# Designing a nanobody against a DUF1433 protein

The target is a DUF1433 domain-containing protein from Bacillaceae. Its site spans strands and loops, including an exposed methionine, other hydrophobic side chains, serines and acidic residues.

Target sequence: MNSNKENYDEETVKKAKINVTSYIKNNYADIENLTVNDPYEAEMGIMTIAGKANGEDFSVSLDTELKIAGVAILSENFPKKKEECLEKICDY

Starting nanobody: QLQLVESGGGLVQAGGSMRLSCAASGTIANVLMGWHRQAPGKQRELVAKILSESPTYDDSVKGRFTISRDNTKNTVYLQMNSLKVEDTAVYYCAALVFTYGMKLYWGQGTQVTVSS

Computed backbone of the complex, before any changes:
């Protein structure tokens, strides 16, 4: 059973997806296709959003203020981080 | 592989206090750290977690327990005040690390027994 929507209301889902979309677009280069799924509750109750950028998988985890807390990317083919964002998270 | 070792458990009277420690074998900066507990016959449940400086608590412990971290010592703490018999459990330290996907690490646990 996936995390049901009773864990996250519609406004929270909308804001979380907007934040993840903005994070990916502002921090990674050459985003041509972006899929951002609904959030789910992962291990230790952390809000997590999975998606694809240019066909490559990502997962991001969000804190209670809906800020990016962690990023999991396994593919070497994932879009490259923008050079100015290599040592910091660029604004989103 | 990140290793986690809990300490500080033992026997305490109801209403008392106890501090648990969890020492990590590597950096816990930018790692989601947490405490879970498992009472006899029950499922393991999250008690408190902390990411950076932002703690979150289960309702049953809010106001009584405080999670904190010292990144220079790679250690996370659980200060438990106003203990109740129902807090009796094995307490487990957990770390969720985001490198190479999400990987969850567990300690071996420390027993906390609260007597009335």
């Amino acid at each position: 059973m996936n995390s049901n929507k009773e864990n996250y209301d519609e406004e929270t889902v909308k804001k979380a997806k907007i934040n993840v979309t903005s994070y990916i677009k502002n921090n990674y280069a050459d985003i041509e296709n972006l899929t951002v799924n609904d959030p789910y509750e992962a291990e230790m109750g952390i809000m997590t959003i999975a998606g694809k950028a240019n066909g490559e998988d990502f997962s991001v985890s969000l804190d209670t203020e809906l800020k990016i807390a962690g990023v999991a990317i396994l593919s070497e083919n994932f879009p490259k981080k923008k050079e100015e964002c290599l040592e910091k998270i660029c604004d989103y | 592989q990140l290793q986690l070792v809990e300490s500080g458990g033992g026997l305490v009277q109801a209403g008392g206090s106890m501090r648990l420690s969890c020492a990590a074998s590597g950096t816990i900066a930018n790692v989601l750290m947490g405490w879970h507990r498992q009472a006899p016959g029950k499922q393991r449940e999250l008690v408190a977690k902390i990411l950076s400086e932002s703690p979150t608590y289960d309702d049953s412990v809010k106001g009584r327990f405080t999670i904190s971290r010292d990144n220079t010592k790679n250690t996370v703490y659980l200060q438990m005040n106003s203990l109740k018999v129902e807090d009796t459990a094995v307490y487990y330290c957990a770390a969720l690390v985001f490198t190479y996907g999400m990987k969850l690490y567990w300690g071996q646990g420390t027993q906390v027994t609260v007597s009335s």

Residues are numbered sequentially along each chain, not by an antibody scheme, and CDR1, CDR2 and CDR3 are the nanobody's binding loops. All structures and binding changes here are computed predictions, not measurements. Each variant alters the nanobody, starting from the best design so far, and only improvements carry forward.

1. Problem: Lys49 to Glu in CDR2 comes with Ala95 to Val in CDR3. Lys49 hydrogen-bonds to the backbone of target Met44 and Gly45, and Ala95 grazes Met44. Is predicted binding at least as good as at the start? Solution: No, it falls far short, with no reliable placement. Glutamate cannot donate lysine's hydrogen bonds, a plausible cause, though valine may contribute.

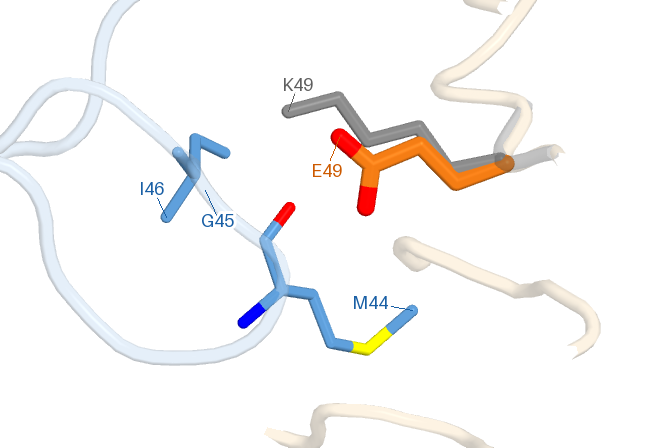
Lys49 to Glu, overlaid on the earlier pose near target Met44 and Gly45, with the old side chain gray, the new orange and target residues blue. Dashes in these pictures mark polar contacts in a single prediction; the discussion ignores those that don't recur across predictions.

2. Problem: In CDR3, Phe98 rests on target Ser61 and Gly70, while Tyr100 brushes target Leu74. Do Phe98 to Tyr and Tyr100 to Asn cost anything? Solution: Yes, predicted binding drops, and the pose becomes uncertain. Both substitutions add polarity, which may suit this patch poorly.

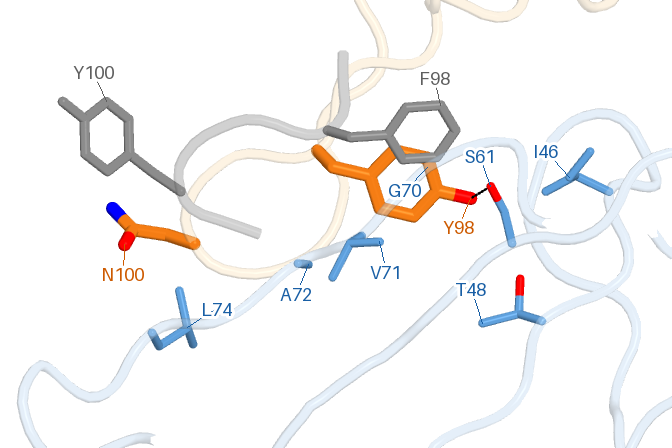
Phe98 to Tyr and Tyr100 to Asn near target Ser61, Gly70 and Leu74.

3. Problem: Lys49 to His and Phe98 to Leu change the residues facing target Met44 and Gly45, and Ser61 and Gly70, respectively. Is predicted binding lower or higher? Solution: Much lower, without a dependable pose. Histidine may be too short to reach the target backbone, but this pair alone cannot assign blame.

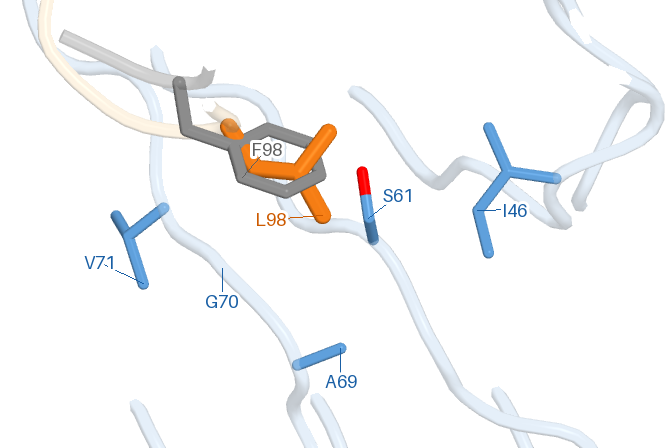
Phe98 to Leu near target Ser61 and Gly70.

4. Problem: Leu32 to Tyr in CDR1 accompanies Ala95 to Ser. Leu32 lies against target Met44 and Ile46, and Ala95 skims Met44. Does this variant retain less predicted affinity? Solution: Yes, it retains less, and its placement is unclear. A bulky ring or added hydroxyls could disturb the hydrophobic fit around that methionine.

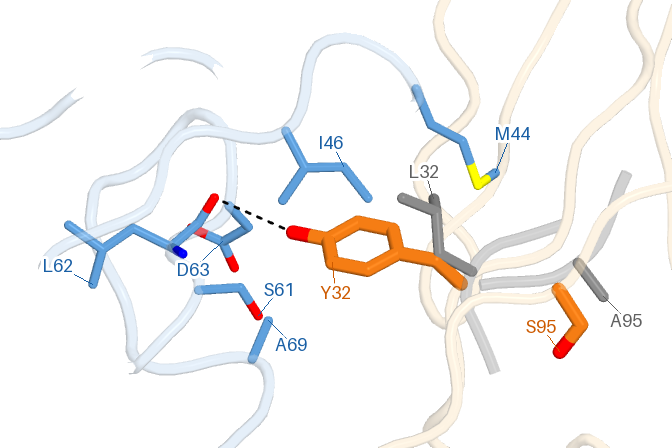
Leu32 to Tyr and Ala95 to Ser near target Met44 and Ile46.

5. Problem: Ala95 lightly touches target Met44, as CDR3's Gly101 does target Ala72 and Leu74. Does modelled binding survive Ala95 to Lys and Gly101 to Leu intact? Solution: No, it weakens, leaving no trustworthy pose. Enlarging these small residues may crowd or reshape CDR3.

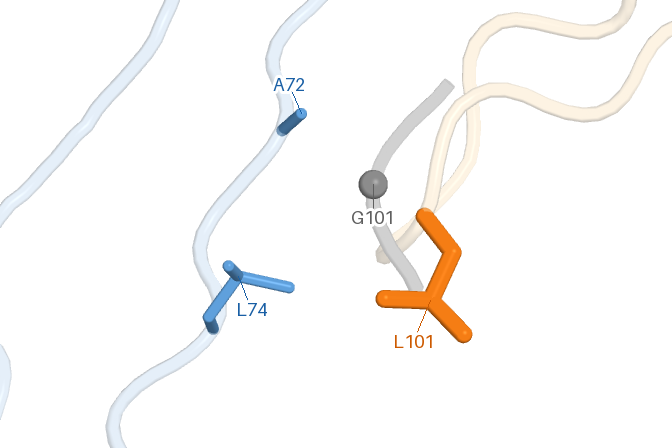
Gly101 to Leu near target Ala72 and Leu74.

6. Problem: Phe98 to Leu now comes alone, replacing the ring on target Ser61 and Gly70. Is the nanobody predicted to hold on as well? Solution: Yes, and even better, so Leu98 carries forward. It meets target Ile46, Ser61 and Ala69, while nanobody Leu51 leaves Ala69. The branched side chain may fit better in this version of CDR3. This also implicates His49 in variant 3.

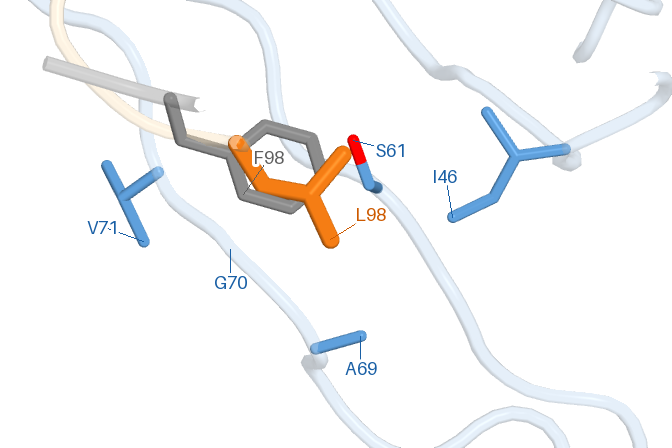
Phe98 to Leu near target Ile46, Ser61 and Ala69.

7. Problem: Leu51 to Asn changes a CDR2 residue now leaning on target Asp63. Does the variant at least match the best design so far? Solution: No, predicted binding falls far short, and no clear pose emerges. Asparagine is similar in size, so this position probably needs hydrophobic surface despite its acidic neighbor.

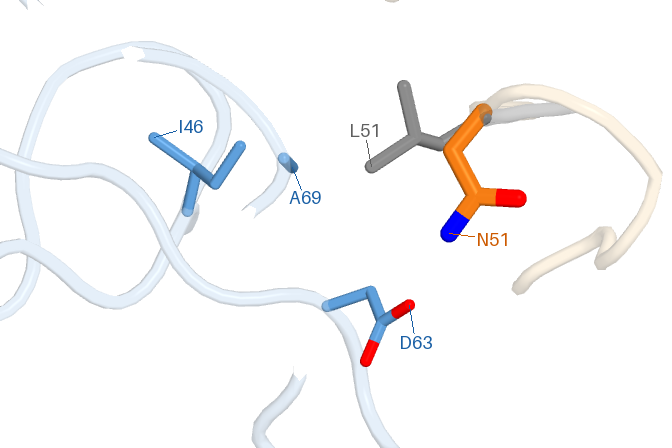
Leu51 to Asn, overlaid on the earlier pose near target Asp63 and Ala69.

8. Problem: Leu32 contacts target Met44 and Ile46, and Leu51 contacts target Asp63. Do Leu32 to Ile and Leu51 to Tyr carry a cost? Solution: Yes, a large loss of predicted binding, with uncertain placement. Isoleucine's earlier branching or tyrosine's hydroxyl could spoil the fit.

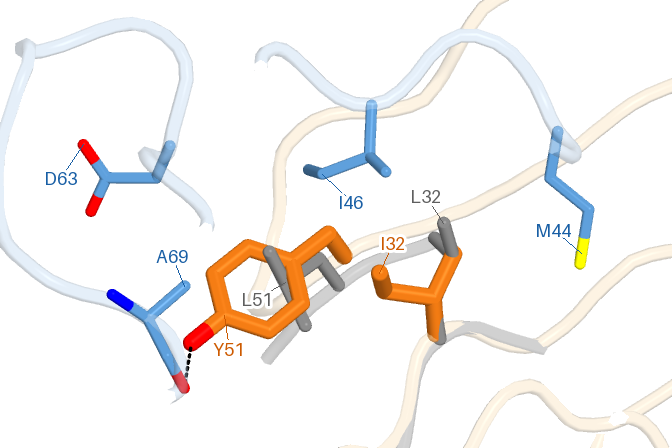
Leu32 to Ile and Leu51 to Tyr near target Met44, Ile46 and Asp63.

9. Problem: Met33 to Leu alters a CDR1 residue that only grazes target Met44. Does predicted binding fall or rise? Solution: Neither, it is essentially the same, so Met33 stays. Leucine's contact is equally marginal, which may explain the tie. Nanobody Leu51 regains target Ala69, while Lys49 loses its bond to target Gly45.

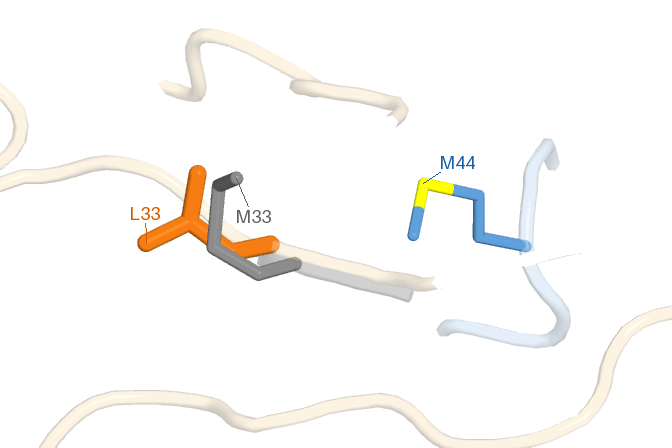
Met33 to Leu near target Met44.

10. Problem: Ser54 to Thr in CDR2 joins Thr99 to Asp in CDR3. Ser54 brushes target Thr64, and Thr99 brushes target Val71 and Ala72. Is less affinity predicted? Solution: No, more, and both substitutions are kept. Thr54 remains peripheral, while Asp99 hydrogen-bonds to the backbone of target Val71. That bond may help, though neither change is tested alone.

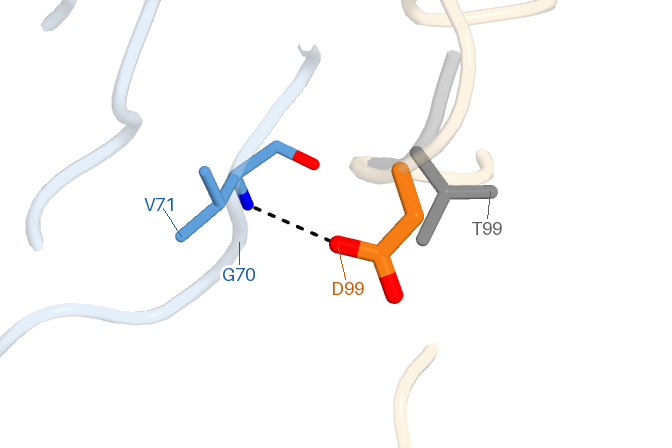
Thr99 to Asp near target Gly70 and Val71.

11. Problem: Asp99 bonds to target Val71, and CDR3's Met102 skims target Ala42, Ile46, Thr48 and Ser59. Does predicted binding survive Asp99 to Glu and Met102 to Leu? Solution: Yes, about intact, though neither is adopted. Glu99 loses the bond, and Leu102 loosely meets target Ala42, Thr48 and Ser61. The Asp99 bond therefore seems dispensable.

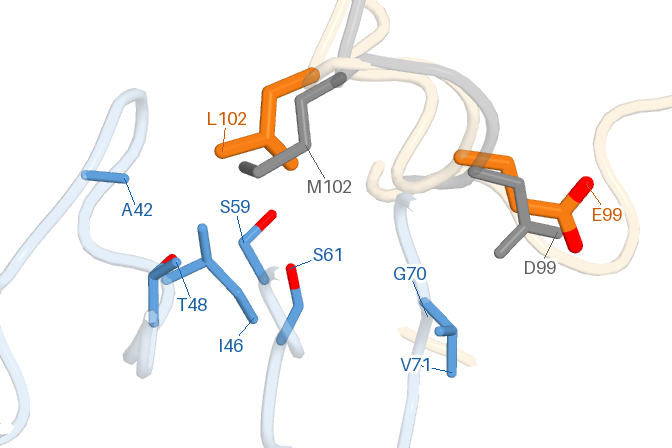
Asp99 to Glu and Met102 to Leu near target Ala42, Thr48 and Val71.

12. Problem: Leu98 to Lys and Asp99 to Arg replace residues contacting target Ala69 and Val71, respectively. Does the nanobody still hold on as well? Solution: No, it is predicted to hold far less well, with no settled pose. Burying charge at position 98 could be costly, as could adjacent positive charges.

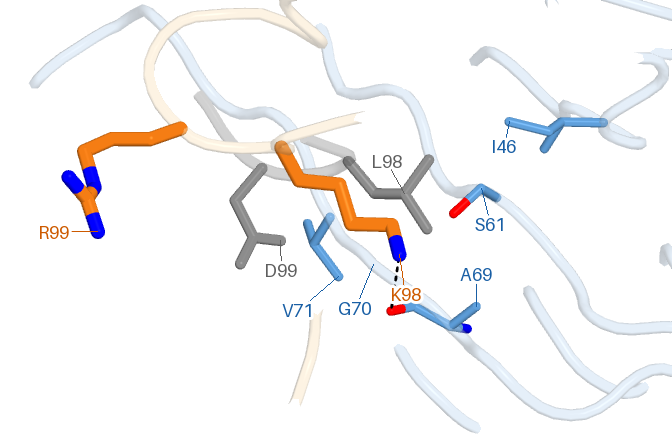
Leu98 to Lys and Asp99 to Arg near target Ala69 and Val71.

13. Problem: Leu98 to Phe and Asp99 to Glu change those same partners of target Ala69 and Val71. Does this variant measure up to the best design so far? Solution: No, its predicted binding falls short. Phe98 lies against target Ile46, Ser61 and Gly70, while Glu99 finds no lasting partner. Since variant 11 tolerates Glu99, the ring or the combination seems responsible.

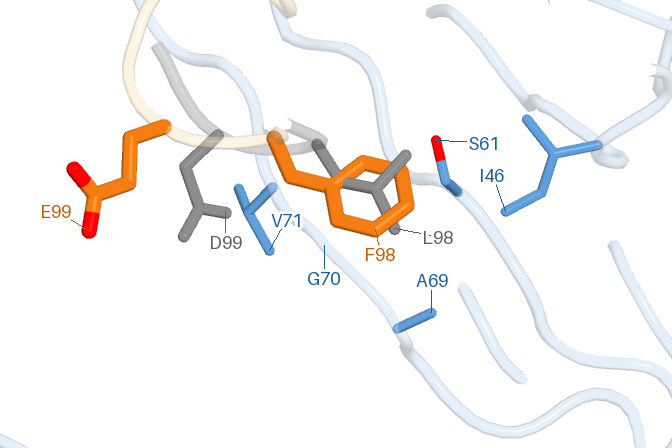
Leu98 to Phe and Asp99 to Glu near target Ser61, Gly70 and Val71.

14. Problem: CDR2's Ser52 has no consistent target contact, and Tyr100 grazes target Val71, Ala72 and Leu74. Do Ser52 to Arg and Tyr100 to Gly cost anything? Solution: No, predicted binding improves, and both carry forward. Arg52 forms a salt bridge with target Asp63 and hydrogen-bonds to the backbone of target Ile68. Gly100 bonds backbone to backbone with target Val71. Nanobody Leu96 also settles against target Met44, and Met102 against target Ala42 and Ile46. Charge pairing and glycine's flexibility may both contribute.

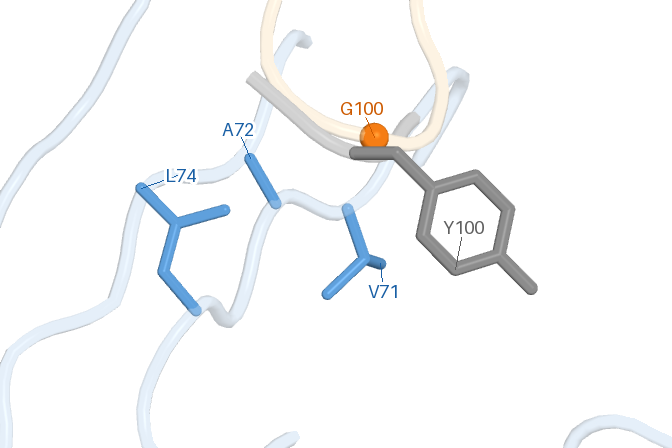
Tyr100 to Gly near target Val71, Ala72 and Leu74.

15. Problem: Leu51 to Phe enlarges the side chain resting on target Asp63. Is modelled binding lower or higher? Solution: Neither, it is about level, so Leu51 remains. Phenylalanine reaches target Asp63 and Ala69. Set beside the asparagine result, this suggests that hydrophobicity matters more here than exact shape.

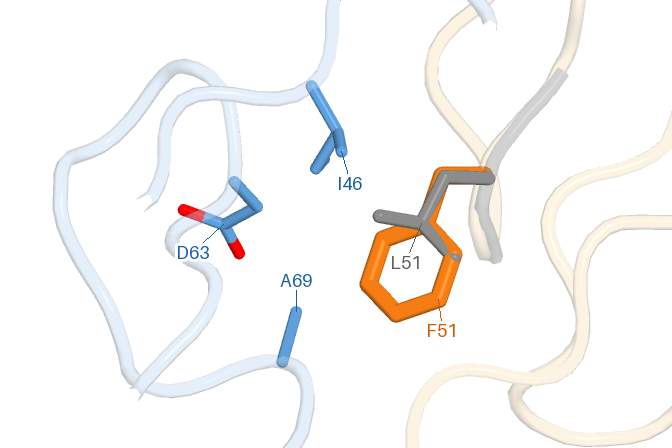
Leu51 to Phe near target Asp63 and Ala69.

16. Problem: Leu32 to His and Leu51 to Tyr replace the leucines against target Met44, Ile46 and Asp63. Does the variant retain less predicted affinity? Solution: Yes, far less, and it cannot be placed reliably. Both substitutions bring polar groups into hydrophobic positions. Tyr51 also appears in variant 8, but never without a change at position 32, so the cause remains open.

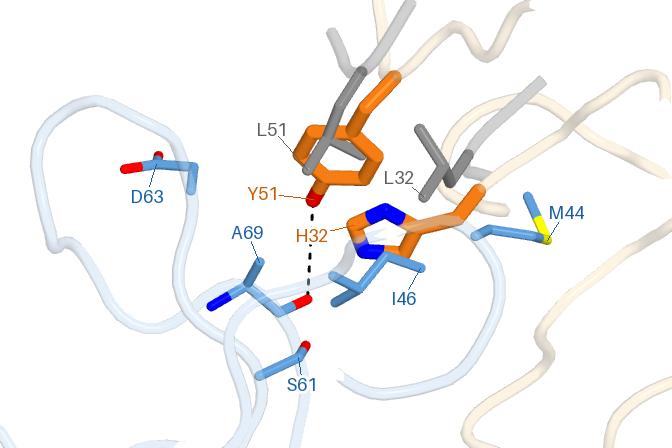
Leu32 to His and Leu51 to Tyr near target Met44, Ile46 and Asp63.

17. Problem: Asp99 bonds to target Val71, and Met102 sits against target Ala42, Ile46 and Thr48. Does predicted binding withstand Asp99 to Thr and Met102 to Tyr? Solution: No, it weakens sharply. Thr99 merely brushes Val71, while Tyr102 hydrogen-bonds to target Ser61 and meets target Ala72. Leu98 replaces Gly100 as Val71's backbone partner, and Leu96 leaves target Met44. The ring may push CDR3 into a poorer arrangement despite these new bonds.

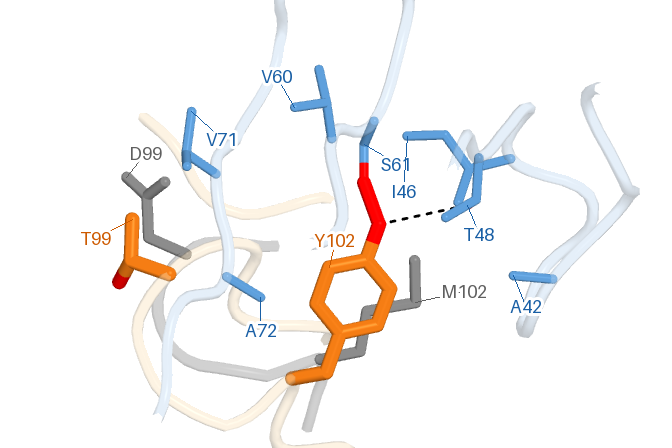
Asp99 to Thr and Met102 to Tyr near target Ser61, Val71 and Ala72.

18. Problem: Thr54 skims target Thr64, and Asp99 bonds to target Val71. After Thr54 to Gln and Asp99 to Ser, is the nanobody expected to hold on as well? Solution: Yes, about as well, so neither is kept. Gln54 hydrogen-bonds to target Asp63 and Thr64, but positions 99 and 100 lose their bonds to Val71. Leu96 and Met102 also lose packing against target Met44 and Ile46, respectively. Gains and losses may cancel.

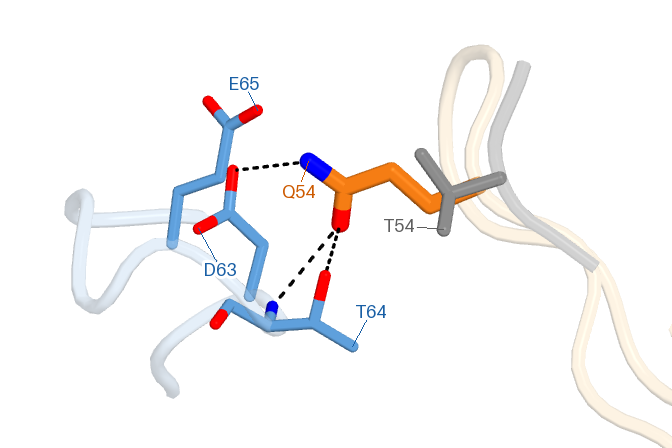
Thr54 to Gln near target Asp63 and Thr64.

19. Problem: Leu98 to Phe comes with Met102 to Arg. Leu98 contacts target Ile46, Ser61 and Ala69, and Met102 contacts target Ala42, Ile46 and Thr48. Does the variant at least equal the best design so far? Solution: Yes, it surpasses it in predicted binding, and both substitutions are kept. Phe98 covers target Ser61, Gly70 and Val71. Arg102 forms a salt bridge with target Glu43 and a hydrogen bond with target Ser59. Gly100 switches its backbone bond to target Ile73, and Leu104 gains target Glu43, while Asp99 loses its bond and Leu96 leaves target Met44. Given variant 13, the new charge pair may drive the gain, but it is not tested separately.

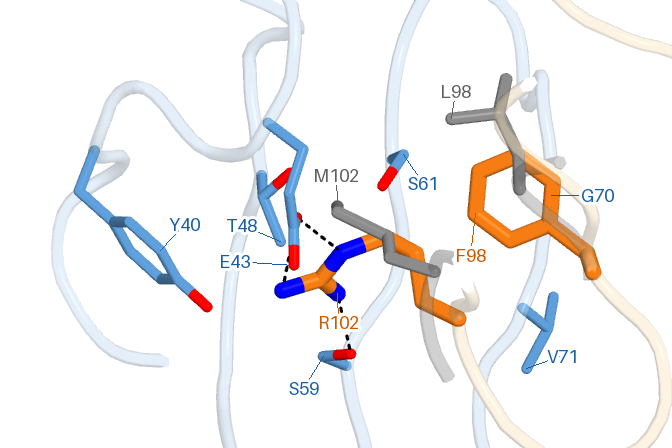
Leu98 to Phe and Met102 to Arg near target Glu43, Ser59, Ser61 and Val71.

Variant 19 is the best overall, with a confidently modelled interface and far better predicted binding than the start. It carries Ser52 to Arg, Ser54 to Thr, Thr99 to Asp, Tyr100 to Gly and Met102 to Arg, with position 98 back at phenylalanine.

Final nanobody: QLQLVESGGGLVQAGGSMRLSCAASGTIANVLMGWHRQAPGKQRELVAKILRETPTYDDSVKGRFTISRDNTKNTVYLQMNSLKVEDTAVYYCAALVFDGGRKLYWGQGTQVTVSS

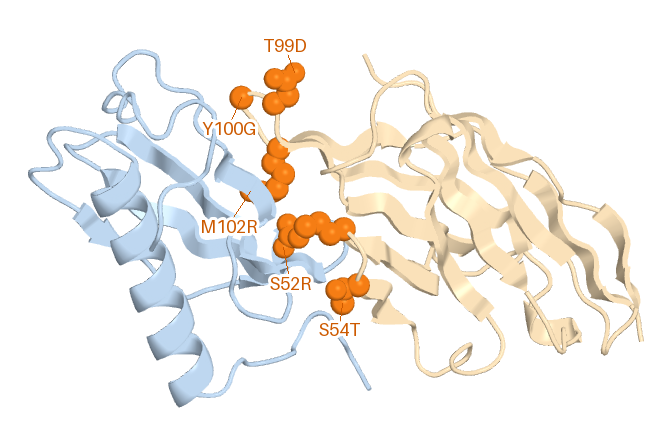
The final complex, with the target pale blue, the nanobody pale orange and side chains that differ from the start as orange spheres.

The predictions favor a binder that encloses target Met44, here with Leu32, Ala94, Leu104 and framework His36, while Lys49 donates a hydrogen bond to that methionine's backbone. They also favor nonpolar leucine or phenylalanine at binder positions 51 and 98, with the better choice at 98 apparently depending on the surrounding loop. Around this core, the best model has arginines at 52 and 102 pairing with target Asp63 and Glu43, and glycine at 100 bonding to the target backbone, although each arrives with a second substitution.

Binder positions 33, 54 and 99 appear more forgiving. The predictions argue against replacing Lys49, putting polar or charged groups at 32, 51 or 98, and adding bulk at 95 and 101 or tyrosine at 102. Most of those warnings rest on paired substitutions, and the most direct is to keep position 51 hydrophobic.